# Antibody Fv variants against a Lachnospiraceae DUF4258 protein

The target is a DUF4258 domain-containing protein from Lachnospiraceae.

Target sequence: MVNVTKHAYKRMKERCGYSKSTCQRMAEKAFAEGVSHADVSGRLDKYFYQLYCYDYSANNLRIYGEFVYVFSDHNLVTVMLLPNDLKNSVKKTMNIKRKVST

Starting Fv, numbered sequentially along each chain: VH: QVQLQESGPGLVKPSETLSLTCTVSGGSVSSGPRSWIRQPPGKGLEWIGYILNTGKAYYNPSLKSRVTISVDTAKNQFSLNLNSVTAADTAVYYCARGSTQKIDEGGSYQVMDVWGQGTPVTVSS VL: DIVMTQSPLSLPVTPGEPASMSCRSSQSLVNDFGLTMLDWYLQKPGQSPQLLIYLASNRFSGVSDRFSGSGSGTNFTLKISRVEAEDVGVYYCMQRVDIEITFGPGTKVDIK

Co-folded model of the target and the binder:
């Protein structure tokens, strides 16, 4: 179970329009199912690297849906919009991840 | 406050593996990128590699086939292994770690600001 | 691959006077978040490198306001407004815009 910080709830409301109960459910899904640093190569790898350099608390990143979920371990710190030019790369990575799991 | 100390052999024979350990004190080994840098005698700084808090490691392409960086969180250490050394690997080896600089709200930035004192390594018969 | 160059390679200085050195990169150091990924280090004789300037223009904590960094894109300058004897050493610029880290060759600052 992930912990959604007070700051992260504020960011999810501002950037995603989520209710408090939706924030918790989406954070859990992102943690469990999201594209992680281990799943990526190429442009996504560079993006994760640059985001880590920008926000050092981002030791556990997940891309799920249209958002980047920034975790510090099990604590959701903030949420960012996924850049449009990376959406196709994420779709490809997610398709591969879903086919390989199980 | 945070201090890094390199340890390991000062003399390594050609074709053997160079193994160095960086011990972190006054802070967590997991609080930023953990890096190795070297400096050959009378020359500039050369990046060897780093390992991020995400577990992803990156290496200088010229060394990638021979180098491994690892973390031991229980001992609060990170390590360098460089295989098949030659005289060209003679250098002072530094460990370094990133720390956080908060610049504005929503942005914090990792800088490589904490360095060990360096450990000289000679590769010789 | 990003090539870093520095000039001059040797910079004799007189205490009390200003000094200036440059760093150039073969590619832009601005990342996708708009950050200029260029840091400056000083390595004093017999010491490990110490951070002076990060993100091209930000002084690191405890660094004298005599030091200033400027530039963006591919051209960067480090200035010392009044040189002191303790400023002797080799100044390195370092890029990390991509995954690979590259240091410049260094500018050696010595008292005339």
């Amino acid at each position: 179970m992930v912990n959604v910080t007070k700051h992260a709830y504020k960011r999810m409301k501002e950037r995603c329009g989520y209710s408090k109960s939706t924030c918790q459910r989406m954070a859990e899904k992102a943690f469990a199912e999201g594209v992680s640093h281990a799943d990526v190569s190429g442009r996504l790898d560079k993006y994760f690297y640059q985001l880590y350099c920008y926000d050092y608390s981002a030791n556990n990143l997940r891309i799920y849906g249209e958002f980047v979920y920034v975790f510090s371990d099990h604590n959701l710190v903030t949420v960012m919009l996924l850049p449009n030019d990376l959406k196709n790369s994420v779709k490809k990575t997610m398709n591969i991840k879903r086919k390989v799991s199980t | 406050q945070v201090q890094l100390q390199e340890s390991g052999p000062g003399l390594v024979k050609p074709s053997e593996t160079l193994s160095l350990t960086c011990t972190v004190s006054g802070g967590s080994v997991s609080s930023g990128p953990r890096s190795w840098i070297r400096q050959p005698p009378g020359k500039g700084l050369e990046w060897i590699g780093y390992i991020l808090n995400t577990g992803k490691a990156y290496y200088n392409p010229s060394l990638k086939s021979r180098v491994t960086i690892s973390v031991d969180t229980a001992k609060n250490q990170f390590s360098l292994n460089l295989n098949s050394v030659t005289a060209a690997d003679t250098a002072v080896y530094y460990c370094a770690r990133g720390s956080t600089q908060k610049i504005d709200e929503g942005g914090s930035y990792q800088v490589m600001d904490v360095w060990g004192q360096g450990t000289p390594v000679t590769v010789s018969s | 691959d990003i090539v870093m160059t520095q000039s001059p390679l040797s910079l004799p200085v007189t205490p009390g006077e200003p000094a200036s050195m440059s760093c150039r990169s073969s590619q832009s150091l601005v990342n996708d978040f708009g950050l200029t990924m260029l840091d400056w280090y000083l390595q004093k004789p017999g010491q490990s490198p110490q951070l002076l300037i990060y993100l091209a223009s930000n002084r690191f904590s405890g660094v004298s306001d005599r030091f200033s960094g400027s530039g963006s894109g591919t051209n960067f300058t480090l200035k010392i407004s009044r040189v002191e004897a303790e400023d002797v050493g080799v100044y390195y610029c370092m890029q990390r815009v991509d995954i690979e880290i590259t240091f410049g060759p260094g500018t050696k600052v010595d008292i005339k």

All structures and binding effects described here are computational predictions, not measurements.

## The heavy loops and CDR-L1

The first mutant, heavy Gly32Asn/Asn53Arg, alters CDR-H1 and CDR-H2 of the starting design, which has no reliable docked position and so no assignable contacts. The prediction is probably no real difference in affinity. The added polar side chains leave the placement unresolved, and the starting design remains the baseline.

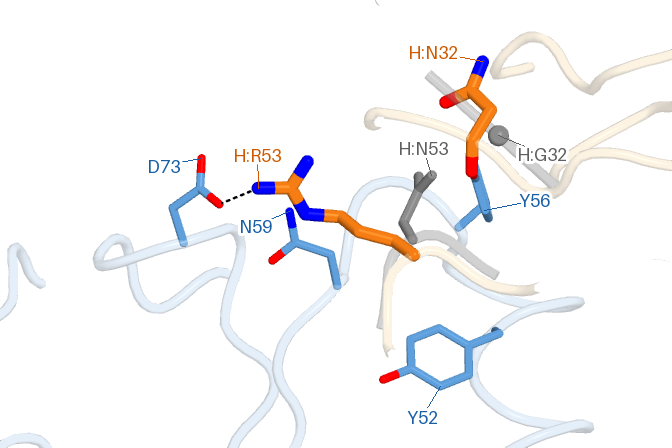
Heavy Gly32Asn/Asn53Arg near target Tyr52, Tyr56 and Asn59, with old side chains in gray, new ones in orange and target residues in blue. Dashes in these pictures mark polar contacts in a single prediction; a bond that most other predictions lack is treated as absent in the text.

Heavy Thr100Tyr/Ser108Trp replaces two small CDR-H3 residues, neither with a known partner, with aromatics. This mutant is predicted to bind about as well as the baseline. The rings offer more surface for burial, but no dependable complex emerges, and the swaps are dropped.

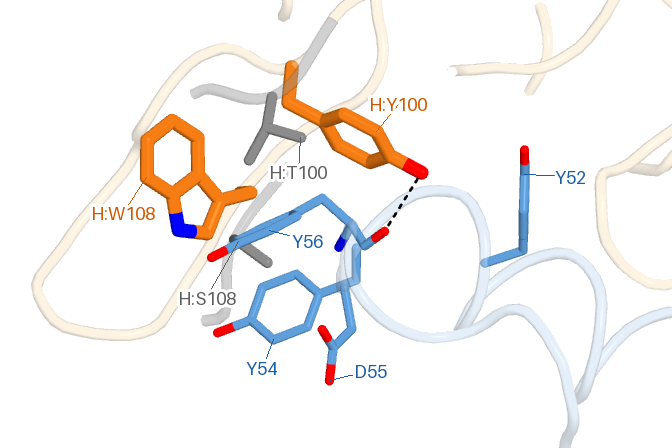
Heavy Thr100Tyr/Ser108Trp with target Tyr52, Tyr54, Asp55 and Tyr56.

Heavy Asn53Gln lengthens the still unplaced CDR-H2 amide by one methylene. The binder carrying it matches the baseline in modelled binding. Its position on the target stays uncertain, so the extra reach cannot be interpreted and is not retained here.

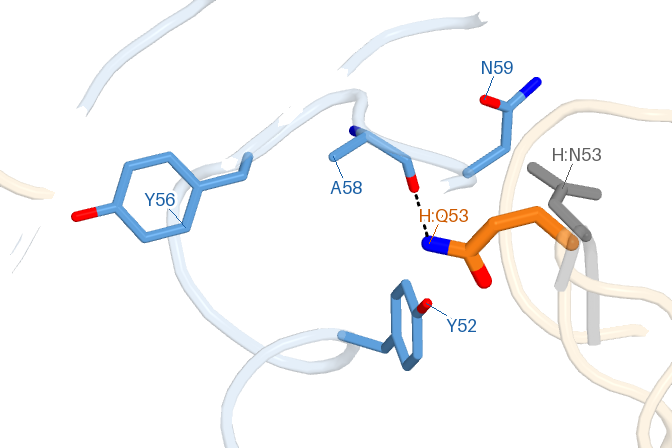
Heavy Asn53Gln with target Tyr52, Tyr56, Ala58 and Asn59.

The next mutant pairs heavy Leu52Ser with light Phe33Trp in CDR-L1, again at sites without defined contacts. Against the baseline, its predicted binding is judged worse. One swap removes hydrophobic surface and the other enlarges a ring, but without a settled complex the loss cannot be traced to either.

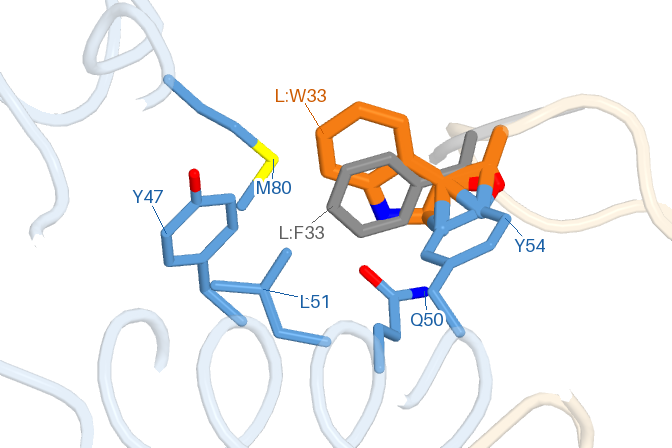
Light Phe33Trp with target Tyr47, Gln50, Leu51 and Tyr54.

Heavy Thr54Ser removes a methyl group from a CDR-H2 residue with no established partner. With this swap, the binder likely ranks above the baseline. A defined complex now appears, in which heavy Ser54 hydrogen-bonds to target His37 and rests against both that residue and target Tyr52. Serine keeps the hydroxyl without the branch, which may let the loop sit closer to these helical residues. This mutant becomes the baseline.

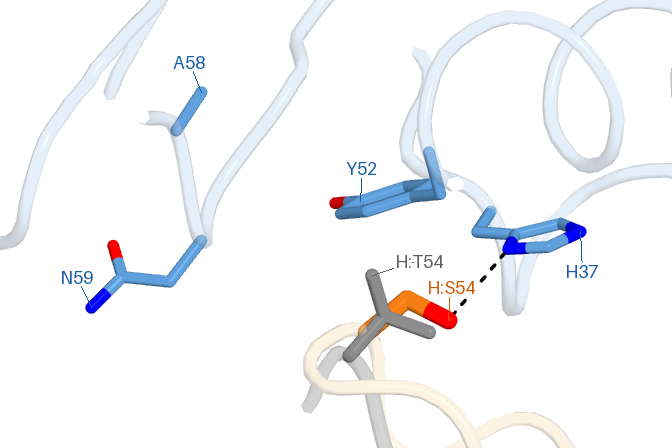
Heavy Thr54Ser with target His37, Tyr52, Ala58 and Asn59.

## CDR-H2 and the third loops

Heavy Lys56Arg/Gln110Glu changes both CDR-H2 and CDR-H3. The lysine lies against target His37, hydrogen-bonds to the target Val40 backbone and forms a salt bridge with target Asp45, while the glutamine touches target Cys53. The swaps probably make no real difference to predicted affinity. Arginine preserves the lysine's contacts and also bonds to the target His37 backbone. Glutamate adds a main-chain hydrogen bond with target Cys53 and contact with target Tyr56. These additions bring no net benefit and are not kept, though either basic residue seems to suit heavy position 56.

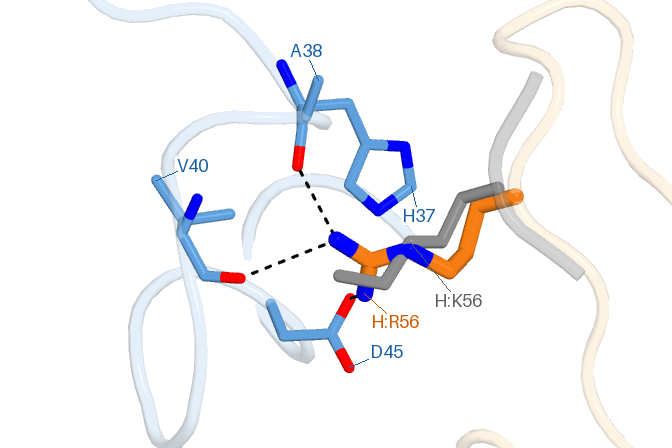
Heavy Lys56Arg with target His37, Ala38, Val40 and Asp45.

Light Ile99Phe enlarges a CDR-L3 side chain that leans on target Tyr49. The mutant is expected to bind worse than the baseline. It no longer docks reliably, possibly because a rigid phenyl ring fits poorly against this part of the helix. Isoleucine stays.

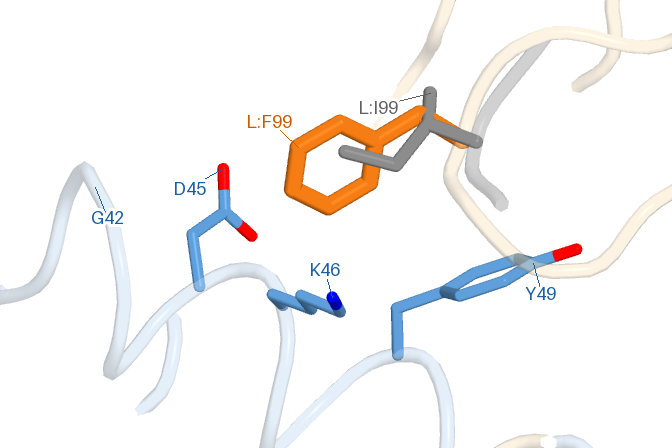
Light Ile99Phe with target Asp45, Lys46 and Tyr49.

In heavy Tyr58Phe/Ser108Tyr, the original tyrosine hydrogen-bonds to target His37 and Asp45 and contacts target Tyr49, while the serine only grazes target Tyr54 and Asp55. The binder carrying both swaps falls far short of the baseline in predicted binding. The defined complex is lost. Removal of the bonding hydroxyl is a plausible cause, although new bulk in CDR-H3 could also contribute.

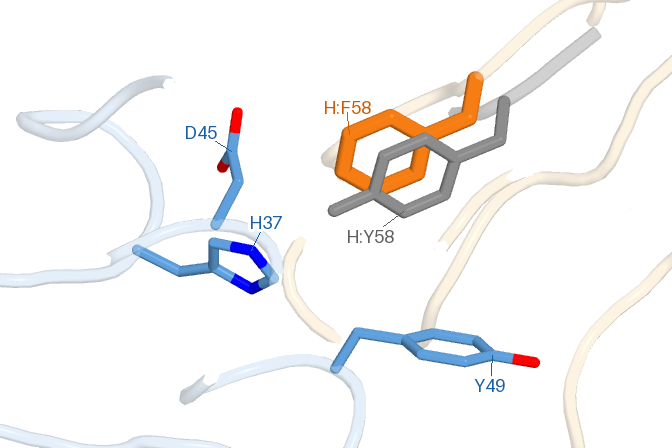
Heavy Tyr58Phe with target His37, Asp45 and Tyr49.

Heavy Lys56Leu with light Asp98Val removes the lysine paired with target Asp45 and a CDR-L3 aspartate whose backbone bonds to target Tyr49. Its computed binding is judged far worse than the baseline's. No reliable placement remains. Leucine, unlike arginine, cannot maintain the salt bridge, which suggests that the charge matters, but the valine's share is unknown.

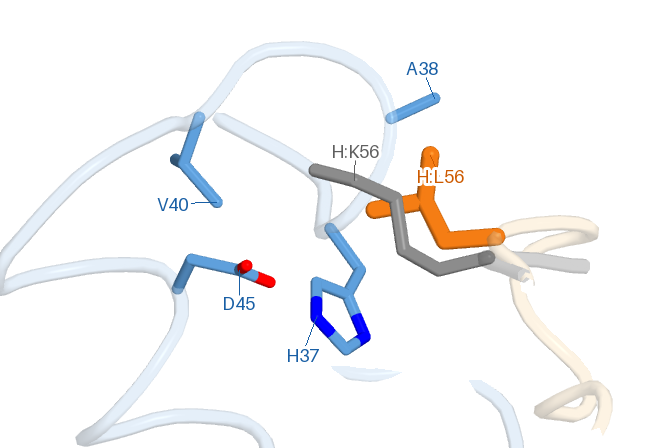
Heavy Lys56Leu with target His37, Val40 and Asp45.

Heavy Asn53His puts an imidazole where asparagine touches target Asn59, a strand residue. With it, the binder likely ranks below the baseline. The docking becomes uncertain, so contacts offer no explanation, though a ring may be harder to accommodate here than an amide. The baseline is unchanged.

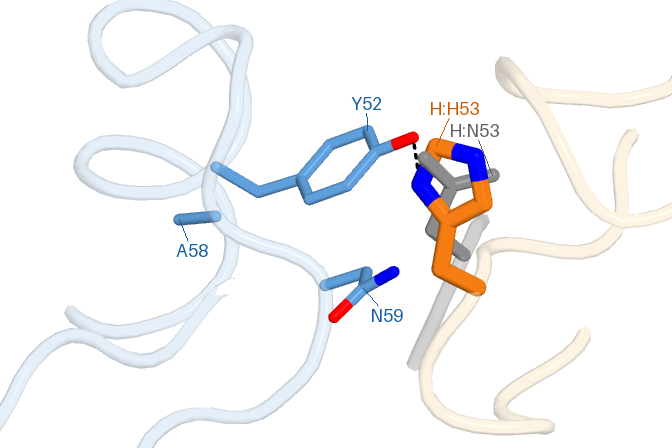
Heavy Asn53His with target Tyr52, Ala58 and Asn59.

## The loops around the target's Tyr49 to Cys53 stretch

Heavy Pro33Phe/Asn53Gln combines a CDR-H1 swap with the longer CDR-H2 amide. The proline has no persistent target contact, and the asparagine touches only target Asn59. The prediction is a large gain in affinity. Heavy Phe33 now covers target Tyr49, Tyr52 and Cys53, a largely hydrophobic helical patch well suited to an aromatic ring. Heavy Gln53 keeps the target Asn59 contact and reaches target Tyr52, bonding to its backbone.

Elsewhere, the light Asp32 backbone bonds to target Gln50, while light Asp98 gives up its bond to target Tyr49. Glutamine made no difference in the undocked starting design, so any benefit from it probably depends on its neighbors. Both swaps enter the baseline.

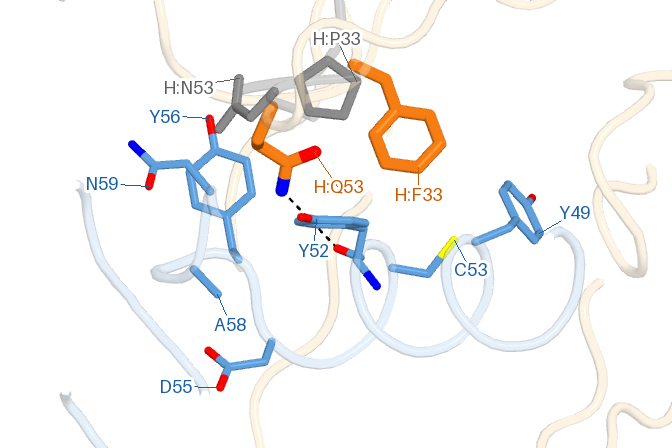
Heavy Pro33Phe/Asn53Gln with target Tyr49, Tyr52, Cys53 and Asn59.

Light Asp32Leu/Ile99Phe replaces a CDR-L1 aspartate that bonds to target Gln50 through both side chain and backbone, and an isoleucine touching target Asp45 and Tyr49. This mutant is predicted to bind far worse. Leucine touches target Tyr47 and Gln50 and retains the backbone bond, but cannot form the side-chain one. The new phenylalanine meets target Lys46 and Tyr49, and heavy Phe33 loses target Tyr52. Since light Ile99Phe was already unfavorable alone, the missing hydrogen bond may explain only part of the decline.

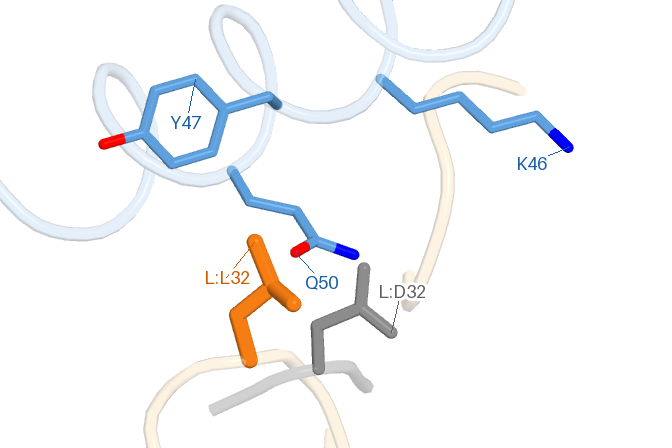
Light Asp32Leu with target Lys46, Tyr47 and Gln50.

Heavy Gln53Asn shortens the amide that touches target Tyr52 and Asn59 and bonds to the former's backbone. The binder carrying this reversion underperforms the baseline in modelled binding. Asparagine reaches only target Asn59, and heavy Phe33 and Leu52 also lose target Tyr52, with the leucine shifting to target Tyr49. This single swap shows that glutamine contributes in this setting, probably because its length secures the loops against target Tyr52. Glutamine is retained.

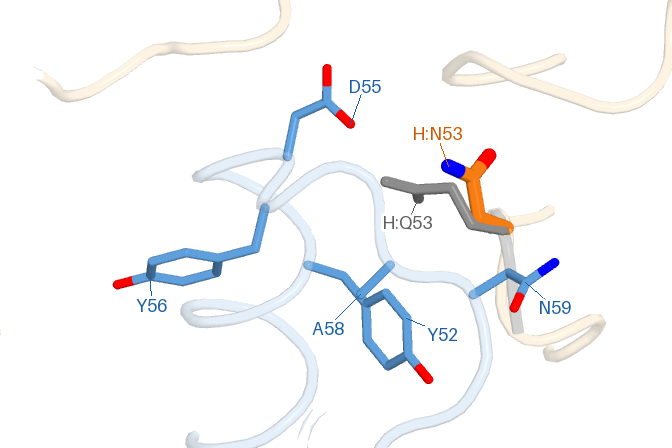
Heavy Gln53Asn with target Tyr52, Tyr56 and Asn59.

## CDR-L3 and the surrounding loops

Heavy Thr100Ser with light Ile99Pro trims a threonine that touches target Tyr56, a loop residue, and replaces the isoleucine lying against target Asp45 and Tyr49. Against the baseline, predicted binding is judged better. Serine keeps the target Tyr56 contact and proline keeps target Tyr49. Next door, light Asp98 progresses from simple contact with target Lys46 to a salt bridge, although heavy Tyr50 leaves target Tyr49 and heavy Lys56 loses a bond to the target His37 backbone. Proline may hold CDR-L3 in a shape that favors the charge pair, but neither swap is tested alone. Both are carried forward.

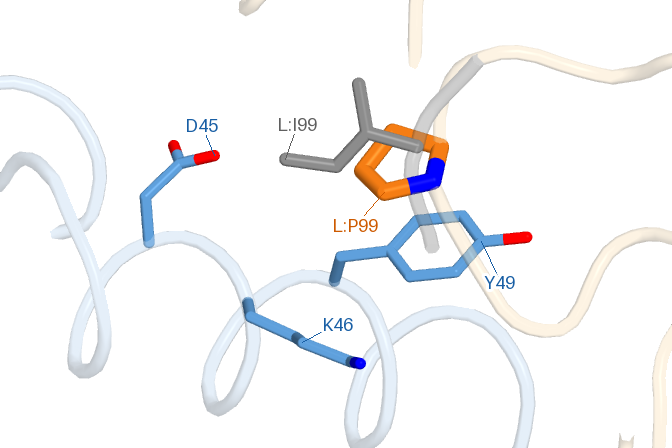
Light Ile99Pro with target Asp45, Lys46 and Tyr49.

Heavy Leu52His/Ser108Asn changes a leucine resting on target Tyr52 and a serine that brushes target Cys53, Tyr54 and Asp55. With these swaps, the binder likely ranks far below the baseline. Histidine still touches target Tyr52 and the asparagine remains peripheral, but their surroundings shift. Heavy Ser54 loses target His37 entirely, and heavy Gln53 stops packing against target Tyr52 while gaining a bond to the target Ala58 backbone. The more polar ring may displace CDR-H2, although the asparagine cannot be excluded as a cause.

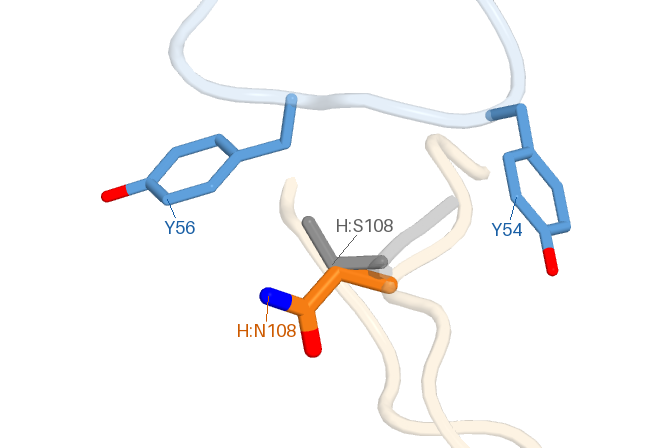
Heavy Ser108Asn with target Tyr54 and Tyr56.

Heavy Tyr58Phe with light Pro99Thr removes the hydroxyl bonded to target His37 and Asp45 and replaces the proline beside target Tyr49. The prediction is a probable loss in affinity. Both new side chains keep the packing of their predecessors, but the tyrosine's hydrogen bonds disappear, as does the salt bridge between light Asp98 and target Lys46. Fresh heavy-chain contacts with target Tyr49 and His37 do not compensate. The result fits a role for both the hydroxyl and the proline without separating them.

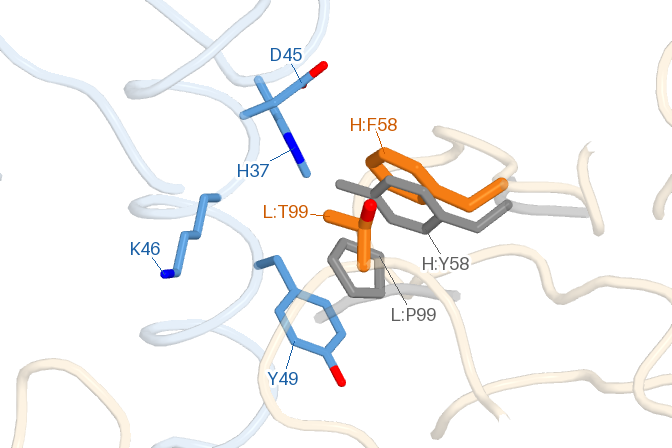
Heavy Tyr58Phe and light Pro99Thr with target His37, Asp45, Lys46 and Tyr49.

Heavy Gln53Trp with light Phe33Leu replaces a glutamine that, in this baseline, bonds to the backbones of target Tyr52 and Tyr56, and a ring lying on target Gln50 and Leu51. The mutant is expected to bind far worse. Tryptophan makes neither bond and sits against target Asn59 and Asn60, while leucine trades target Leu51 for Tyr54. Heavy Tyr58 also stops packing against target His37. Together with the histidine and asparagine results, this suggests that heavy position 53 prefers a long, flexible amide, though the light-chain swap may share the cost.

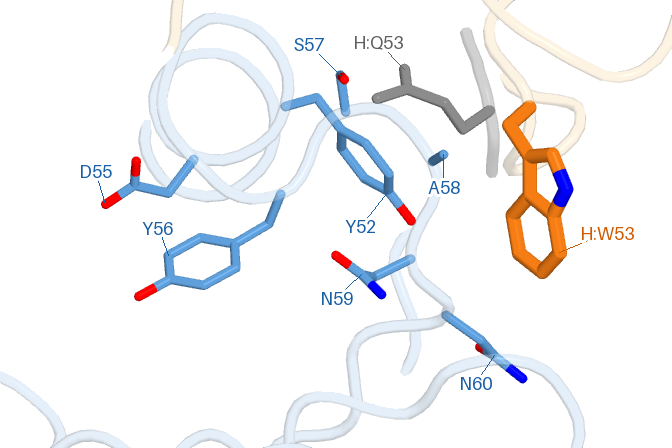
Heavy Gln53Trp with target Tyr52, Tyr56, Asn59 and Asn60.

Heavy Phe33Met with light Leu35Met replaces the ring spanning target Tyr49, Tyr52 and Cys53 and a CDR-L1 leucine touching target Tyr54. The binder carrying both methionines trails the baseline by a wide margin in predicted binding. Heavy Met33 only skims target Tyr52, and heavy Ser54 loses target His37 and Tyr52. Light Met35 keeps target Tyr54 and adds Cys53, and CDR-H3 gains backbone bonds, but these do not offset the decline. A flexible chain probably covers the helical patch less well than a flat ring, although the swaps are not separated. Neither is kept.

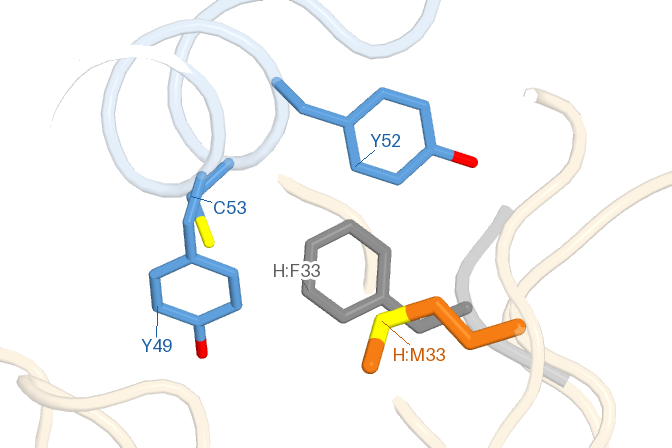
Heavy Phe33Met with target Tyr49, Tyr52 and Cys53.

## What the predictions favor at this interface

The best design carries heavy Pro33Phe/Asn53Gln/Thr54Ser/Thr100Ser and light Ile99Pro. It is predicted to bind far better than the starting Fv, with moderate confidence in the modelled interface.

Its sequence is: VH: QVQLQESGPGLVKPSETLSLTCTVSGGSVSSGFRSWIRQPPGKGLEWIGYILQSGKAYYNPSLKSRVTISVDTAKNQFSLNLNSVTAADTAVYYCARGSSQKIDEGGSYQVMDVWGQGTPVTVSS VL: DIVMTQSPLSLPVTPGEPASMSCRSSQSLVNDFGLTMLDWYLQKPGQSPQLLIYLASNRFSGVSDRFSGSGSGTNFTLKISRVEAEDVGVYYCMQRVDPEITFGPGTKVDIK

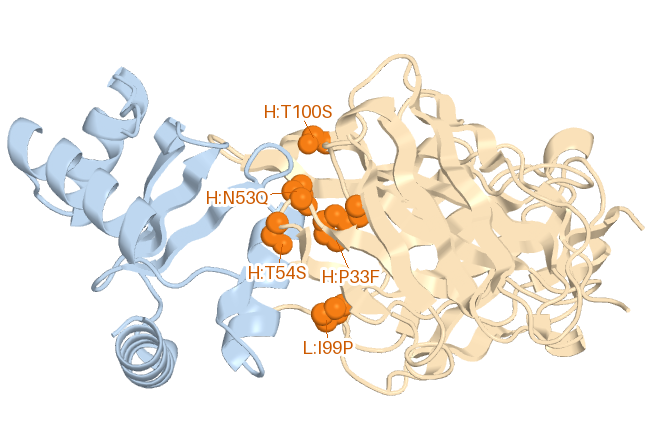
The whole complex, with the target in pale blue, the binder in pale orange and side chains that differ from the start as orange spheres.

The predictions favor a binder that covers the target's helical Tyr49, Tyr52 and Cys53 with an aromatic ring at heavy position 33, supported by heavy Leu52. Heavy position 53 is best served by glutamine, which reaches the backbones of target Tyr52 and Tyr56, and heavy position 54 by a small serine bonding to target His37. These are the preferences with the clearest support from single swaps. Around target His37 and Asp45, the models favor lysine or arginine at heavy position 56 and a tyrosine hydroxyl at heavy position 58.

On the light chain, the favored arrangement has Asp32 bonding to target Gln50, Phe33 lying on target Gln50 and Leu51, Asp98 pairing with target Lys46, and a compact Pro99 against target Tyr49. CDR-H3 completes the interface along target Cys53, Tyr54 and Tyr56 through Ser100, Ile103, Tyr109 and Gln110.

The predictions argue against phenylalanine at light position 99 and against a ring or a shorter amide at heavy position 53. On the less certain evidence of paired swaps, they also disfavor polar replacements for heavy Leu52, loss of the heavy Phe33 ring, and hydrophobic replacements for the residues that make the salt bridges and side-chain hydrogen bonds.